# Shaping a two-helix binder for threonylcarbamoyl-AMP synthase

The target is threonylcarbamoyl-AMP synthase from Pseudomonadota: MKHLASHQVIAYPTESCYGLGCDPRSRRAVLQILKLKRRPQAKGLILIASHPRQLARYVAKDALRAALASGFWPGPVTLLLAASKQCPPWLRGQHATLAVRMTAHQPVVRLCRKHGSALVSTSANRSGQRSLKQARQVQHVFGRQVRVIHGKIGKADRPSVIRDLVTGQILRH

The starting design is a 64-residue minibinder: QDFLEYFKEFLEDFFEFAEFFLEYFYSDSDDDDDDDDDDDEMYKIMYKWFLKFLKIFFEEWKEQ

The site combines the target's nonpolar P52, A56, L64, L68, A69 and M102, a loop bearing G71, W73 and P74, and polar or charged residues such as H51, R53, K61, R65 and Q106. The binder meets it with two helices joined by an acidic loop.

Every structure here is predicted, and every binding outcome is computed from those structures rather than measured. Each mutant is built on, and compared with, the best design so far, called the working design. Mutations always refer to the binder.

## The end of the first helix and the connecting loop

What happens with F25R, Y26L and E41A together? F25 packs against the target's K61, L64, R65 and L68, while Y26 and E41 only graze R65. This mutant is predicted to destabilize the complex severely. R25 barely reaches R65, and the other two new residues make no lasting contact. Replacing a well-packed ring with a positive charge beside two basic residues is the likeliest cause, though the three mutations cannot be separated.

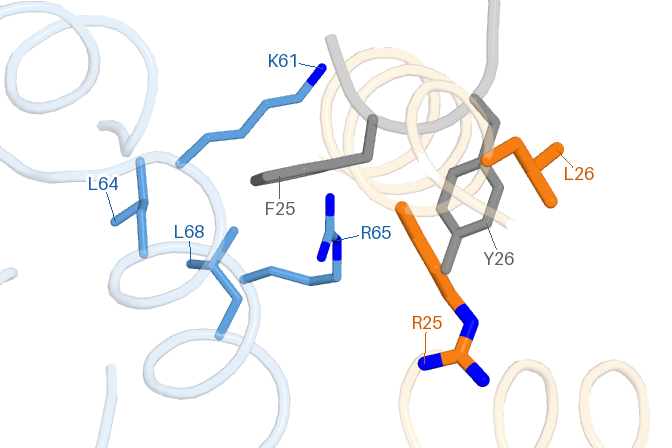
F25R and Y26L beside target K61, L64, R65 and L68, with old side chains in gray, new ones in orange and target residues in blue. Here and below, any dashes link polar atoms that lie close in one sampled model; the text counts only contacts that most of the models share.

What does D28N do? D28 sits in the loop, with no steady hold on the target. Predicted binding is essentially unchanged. N28 makes no steady contact either, so this charge seems dispensable, and the starting design stays.

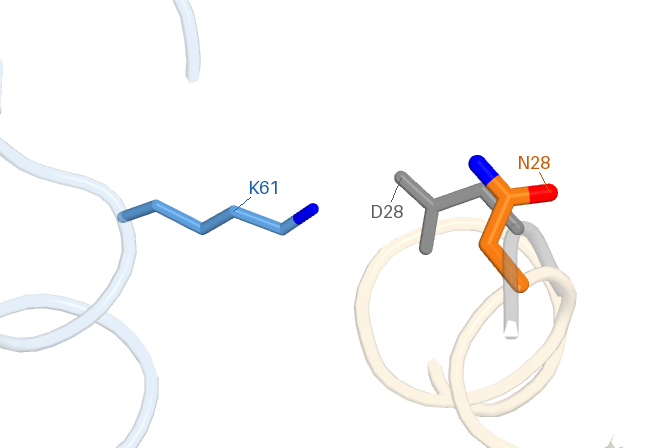
D28N near target K61.

And S29P, one step along the loop? S29 also has no lasting partner on the target. The mutant scores about level with the working design and is not adopted. Proline restricts the backbone, but this stretch, away from the interface, appears to tolerate it.

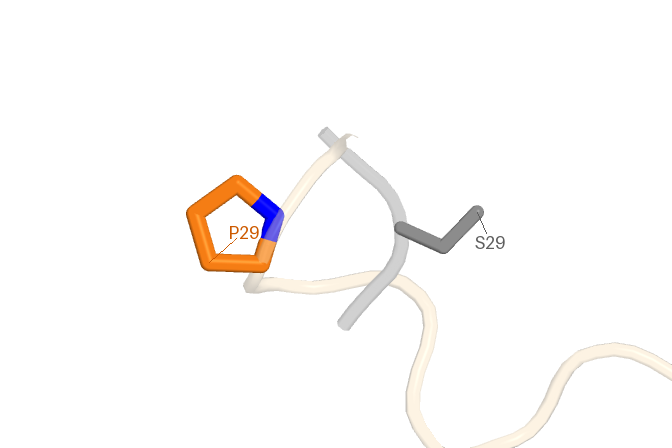
S29P, with the old binder laid onto the new pose and no target residue close enough to draw.

## Contacts along both helices

How do F17W, K52L and E63L fare? F17 rests on target P52. The binder's K52 hydrogen-bonds to the target's G71 backbone and packs on G71, W73 and P74, and E63 forms a salt bridge with target K155. Predicted binding stays about the same, so none is kept. W17 still covers P52, L52 touches only P74, and L63 loses its partner. New salt bridges from E16 to target R53 and from D28 to target K61 may offset the losses.

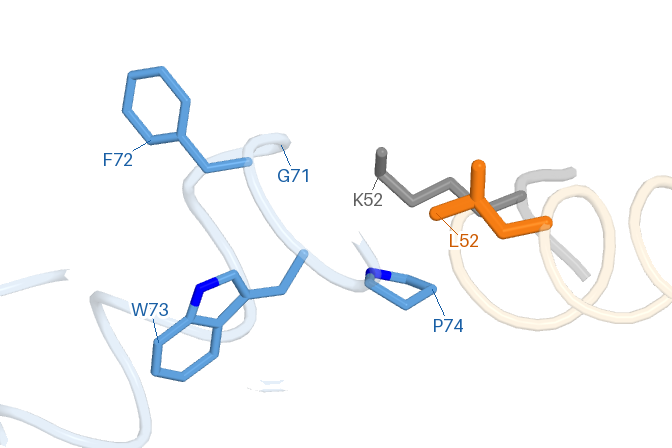
K52L beside target G71, F72, W73 and P74.

What follows from F20V, I45V and I56M? F20 lies across target H51, P52 and R53, while I45 touches target A69 and I56 touches target A104. The combination is predicted to weaken binding greatly. V45 and M56 keep their partners, and M56 adds P74, but V20 no longer reaches R53, and the binder's Y24 leaves A56. Shrinking position 20 is the main suspect, since valine is short and a poor helix former.

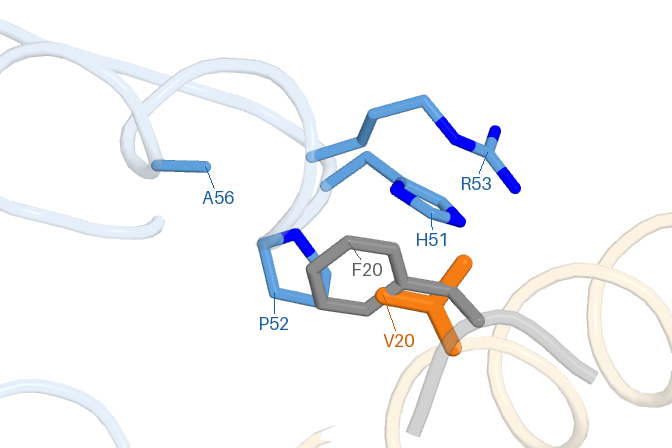
F20V against target H51, P52, R53 and A56.

What is the effect of Q1M, Y6Q and Y24F? Q1 and Y6 have no steady target contact, whereas Y24 packs on target A56 and K61 and makes a backbone hydrogen bond with K61. Predicted binding is reduced. F24 packs on K61 and L64, losing both A56 and that bond. As the only one of the three at the interface, it is probably responsible.

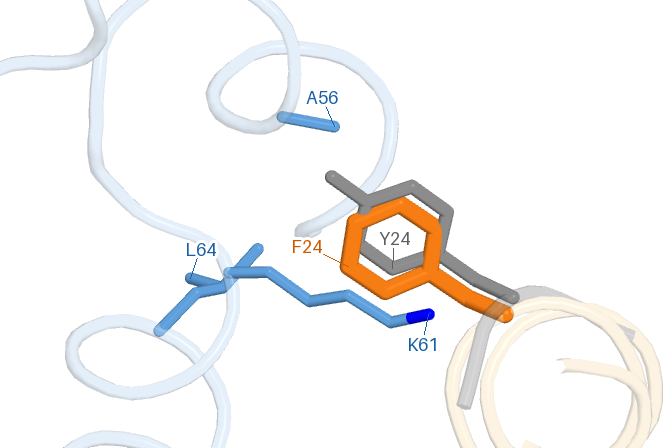
Y24F among target A56, K61 and L64.

How does F25L fare on its own? The F25 ring spans target K61, L64, R65 and L68. The mutation is predicted to diminish binding. L25 makes a backbone hydrogen bond with R65 but packs only on L68. Being hydrophobic is apparently not enough: a broad ring can also cover the aliphatic stems of lysine and arginine.

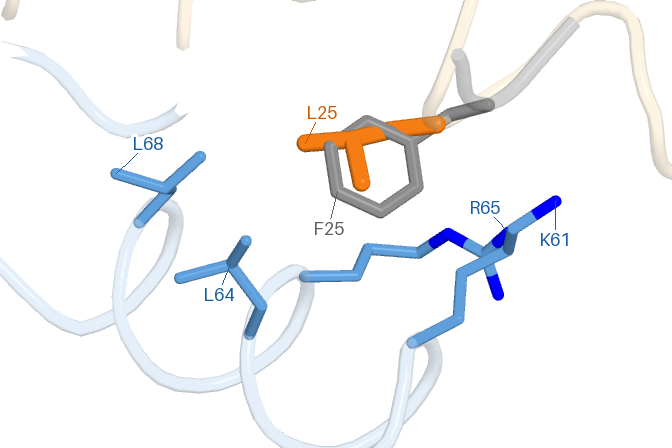
F25L facing target K61, L64, R65 and L68.

What about E60S, in the second helix? E60 packs on target Q106 and hydrogen-bonds to it. Predicted binding is about unchanged, and E60 stays. Serine loses touch with Q106, which suggests that this polar contact adds little, perhaps because water can satisfy both partners.

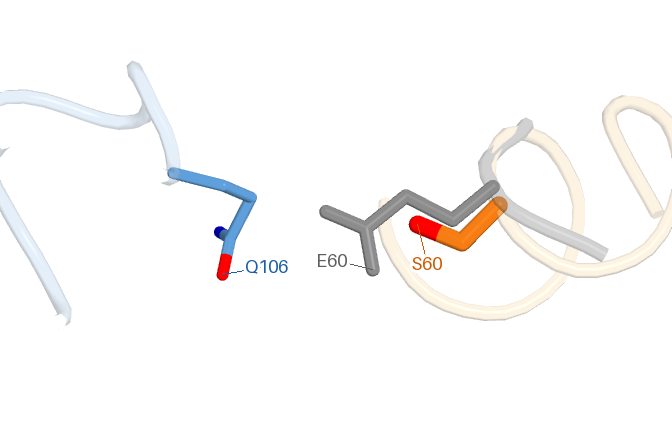
E60S near target Q106.

What does K48L bring? K48, in the second helix, has no steady contact with the target. The mutation is predicted to stabilize the complex, and this mutant becomes the working design. L48 packs on target A69, while the binder's F17 and I45 both gain contact with target L68. A nonpolar side chain here seems to extend the hydrophobic core of the interface.

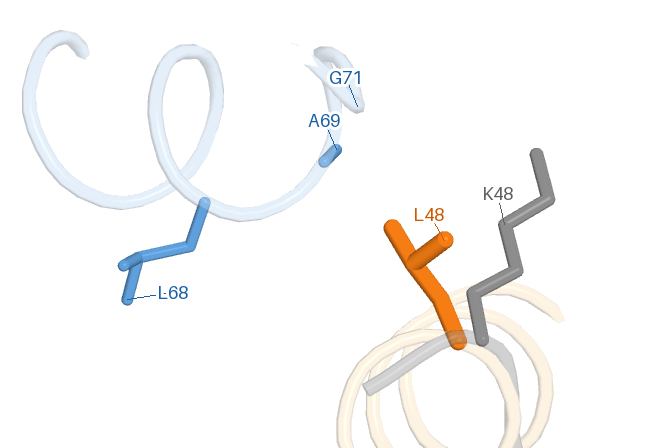
K48L beside target L68, A69 and G71.

## The aromatic residues at the interface

What happens with F20L alone? F20 covers target H51, P52 and R53. The mutant scores far below the working design. L20 keeps P52 and R53 but stops packing on H51, the binder shifts, and its Y24 loses A56 and the bond to K61. The flat ring probably helps seat the whole first helix in a way that branched side chains do not.

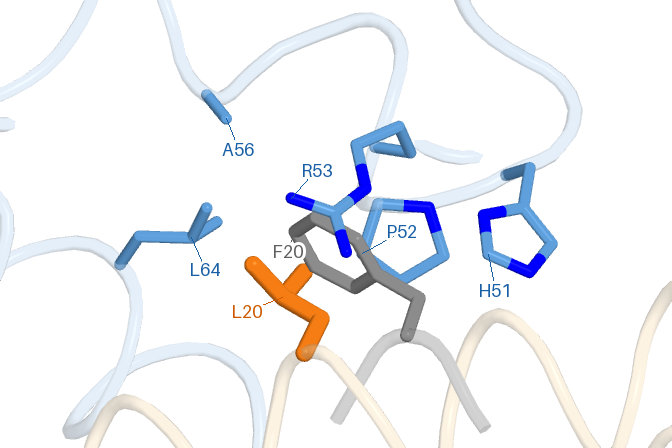
F20L with target H51, P52, R53, A56 and L64.

How do F10M, Y24F and Y26L combine? F10 has no steady target contact, Y24 touches target A56 and K61, and Y26 brushes target R65. Predicted binding is sharply reduced. F24 keeps the backbone bond to K61 but trades A56 for L64, and neither M10 nor L26 holds the target. The binder's F17 also leaves L68 and its F25 leaves L64, so the loss may be spread along the helix.

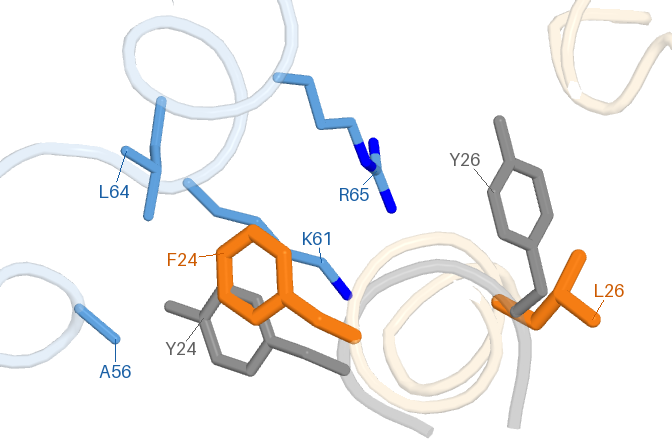
Y24F and Y26L near target A56, K61, L64 and R65.

What if Y24F comes with F25Y and E60D? Y24 and F25 share the target stretch from A56 to L68, and E60 bonds to target Q106. This set is predicted to weaken binding. F24 moves onto K61, L64, R65 and L68, the former partners of position 25, while Y25 hardly touches R65. D60 still packs on Q106, without the hydrogen bond. One ring now seems to do the work of two.

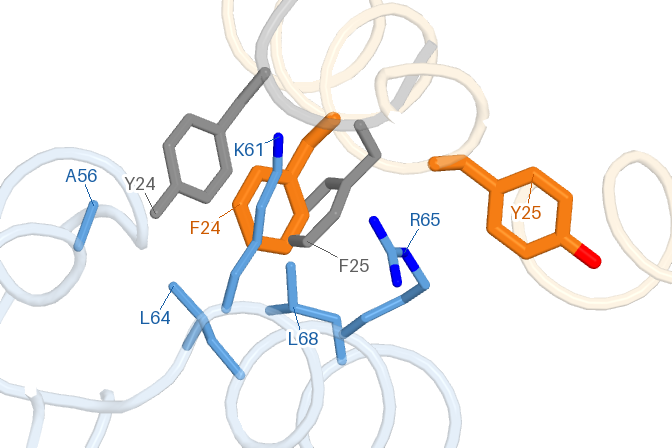
Y24F and F25Y along target A56, K61, L64, R65 and L68.

What comes of F17Y, Y24L and Y26E? F17 packs on target P52 and L68, Y24 on A56 and K61, and Y26 lightly on R65. The mutant is predicted to destabilize the complex strongly. Y17 hydrogen-bonds to the target's S50 backbone and packs on S50, H51, P52 and M102. L24 touches K61 and R65, and E26 has no steady partner. The binder shifts and its F25 loses K61, L64 and L68, which likely outweighs the new contacts.

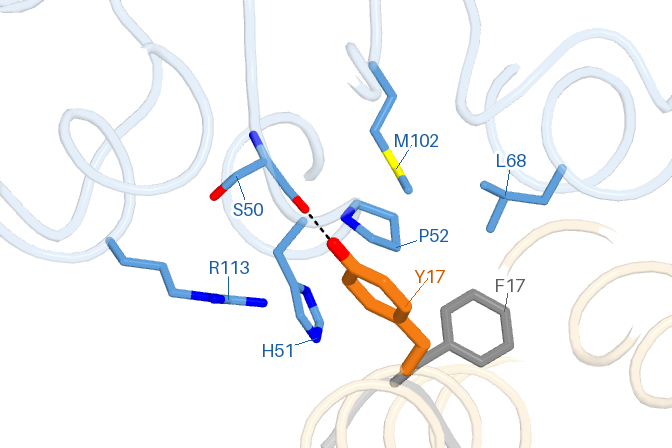
F17Y among target S50, H51, P52, L68, M102 and R113.

How does the design respond to Y24W, F25E and K52F? Y24 and F25 cover the target from A56 to L68, and K52 holds the target's G71, W73 and P74. Predicted binding is much reduced. W24 packs on K61, L64 and R65 but misses A56, and F52 touches only P74. E25 forms a salt bridge with R65 yet gives up L64 and L68. Pairing charges apparently fails to repay the lost nonpolar packing.

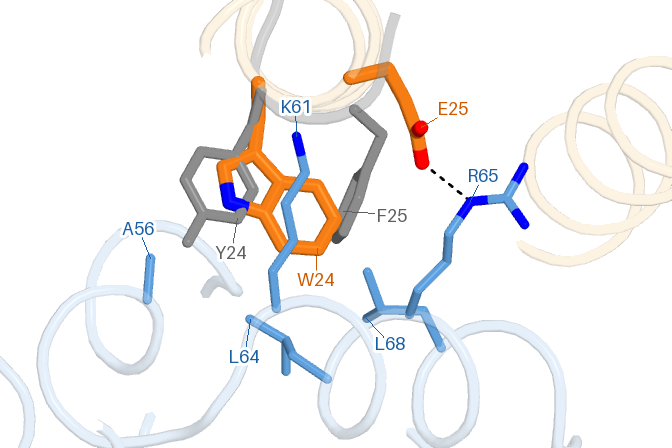
Y24W and F25E beside target A56, K61, L64, R65 and L68.

What does W49E do? W49 packs on target L68, W73, P74 and M102 and hydrogen-bonds to the L68 backbone. This single mutation is predicted to diminish binding drastically. E49 only skims those four residues. Tryptophan offers both a large nonpolar face and a hydrogen-bond donor, while glutamate offers neither and probably leaves a charge in a poorly filled pocket.

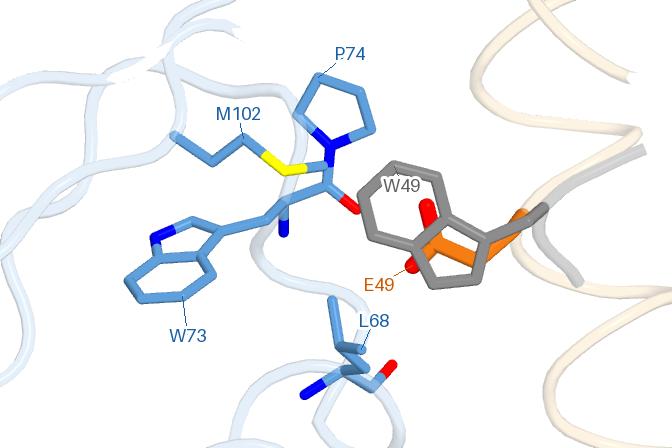
W49E facing target L68, W73, P74 and M102.

## Around the target's G71 and the neighboring helices

What is the result of F21V, D30S and L48W? F21 packs on target L68, L48 packs on target A69, and D30 has no steady contact. The mutant is predicted to boost binding, and all three mutations enter the working design. W48 packs on target G71 and hydrogen-bonds to the W73 backbone, while V21 barely meets L68 and S30 stays free. The binder's E16 gains a salt bridge with target R53, and its K52 loses the bond to G71. Tryptophan lying against glycine's exposed backbone is a plausible source of the gain, though it is not tested alone.

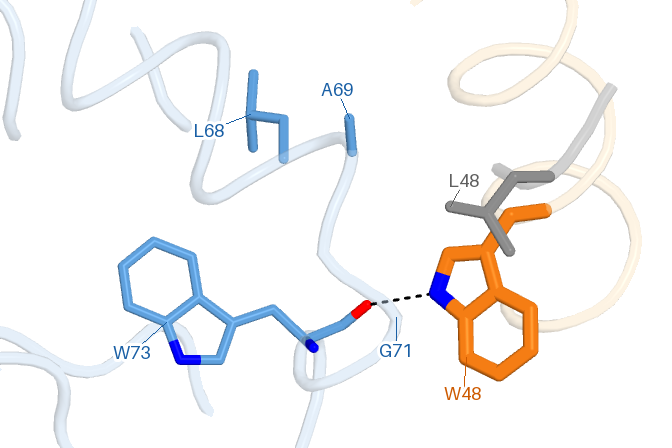
L48W beside target L68, A69, G71 and W73.

What about I45V, W48R and E60D? I45 touches target L68 and A69, W48 holds G71 and W73, and E60 packs on Q106. This mutant scores below the working design. V45 keeps only A69, R48 has no steady contact, and D60 stays on Q106. The binder's K52 now bonds to the target backbone at G71 and W73, but that seems too little to replace the lost packing.

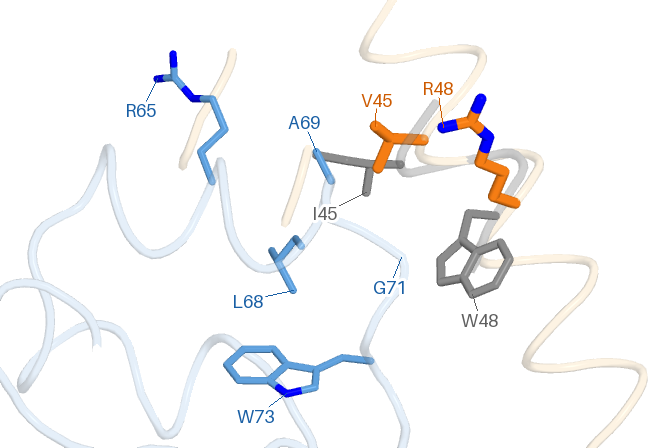
I45V and W48R near target R65, L68, A69, G71 and W73.

How do F20L, K52R and E60L fare? F20 packs on target H51, P52 and R53, K52 on target P74, and E60 on target Q106. Together they are predicted to weaken binding severely. The binder cannot be placed with confidence, so its contacts offer no explanation. The earlier result for F20L alone makes that mutation the leading suspect.

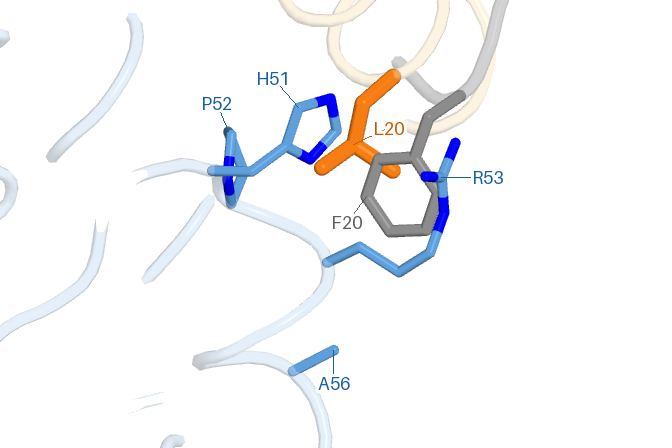
F20L with target H51, P52, R53 and A56.

What does Y24F do by itself? Y24 packs on target A56 and K61, with a backbone hydrogen bond to K61. Predicted binding is reduced, so the tyrosine stays. F24 moves onto K61, L64, R65 and L68, with a backbone bond to R65, while the binder's F25 loses K61 and L64. Every replacement tried at position 24 loses A56, suggesting that tyrosine's length and hydroxyl hold the ring in a position that leaves room for F25.

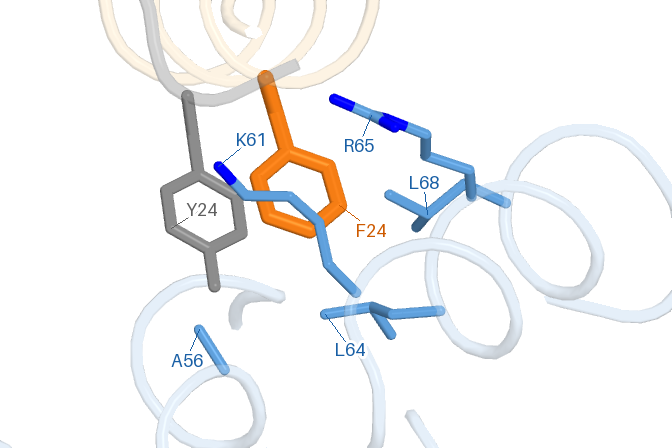
Y24F against target A56, K61, L64, R65 and L68.

## What the target wants

The best design overall carries F21V, D30S and K48W, and has a confidently modelled interface that scores above the start: QDFLEYFKEFLEDFFEFAEFVLEYFYSDSSDDDDDDDDDDEMYKIMYWWFLKFLKIFFEEWKEQ

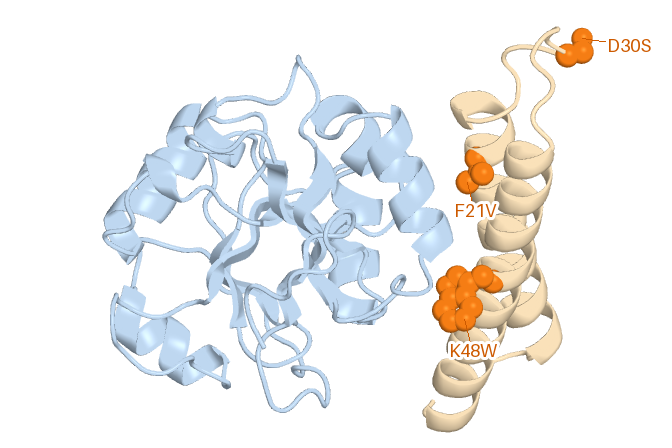
The final complex, with the target in pale blue, the binder in pale orange and the side chains that differ from the start as orange spheres.

The predictions favor an interface carried by aromatic side chains. On the binder's first helix, they favor phenylalanine at 20 over target H51, P52 and R53, tyrosine at 24 against A56 and K61, and phenylalanine at 25 across K61, L64, R65 and L68. On the second helix, they favor tryptophan at 49 against L68, W73, P74 and M102, and a nonpolar residue at 48. Leucine there scores above lysine, and tryptophan, which also bonds to the target backbone, appears in the best design.

The binder's loop positions 28 and 29 and its polar contact at 60 look tolerant, and position 21 can be as small as valine. The predictions argue against shrinking the rings at 20 or 25, removing the hydroxyl at 24, or placing charges at 25, 48 or 49, even where the target offers a salt bridge.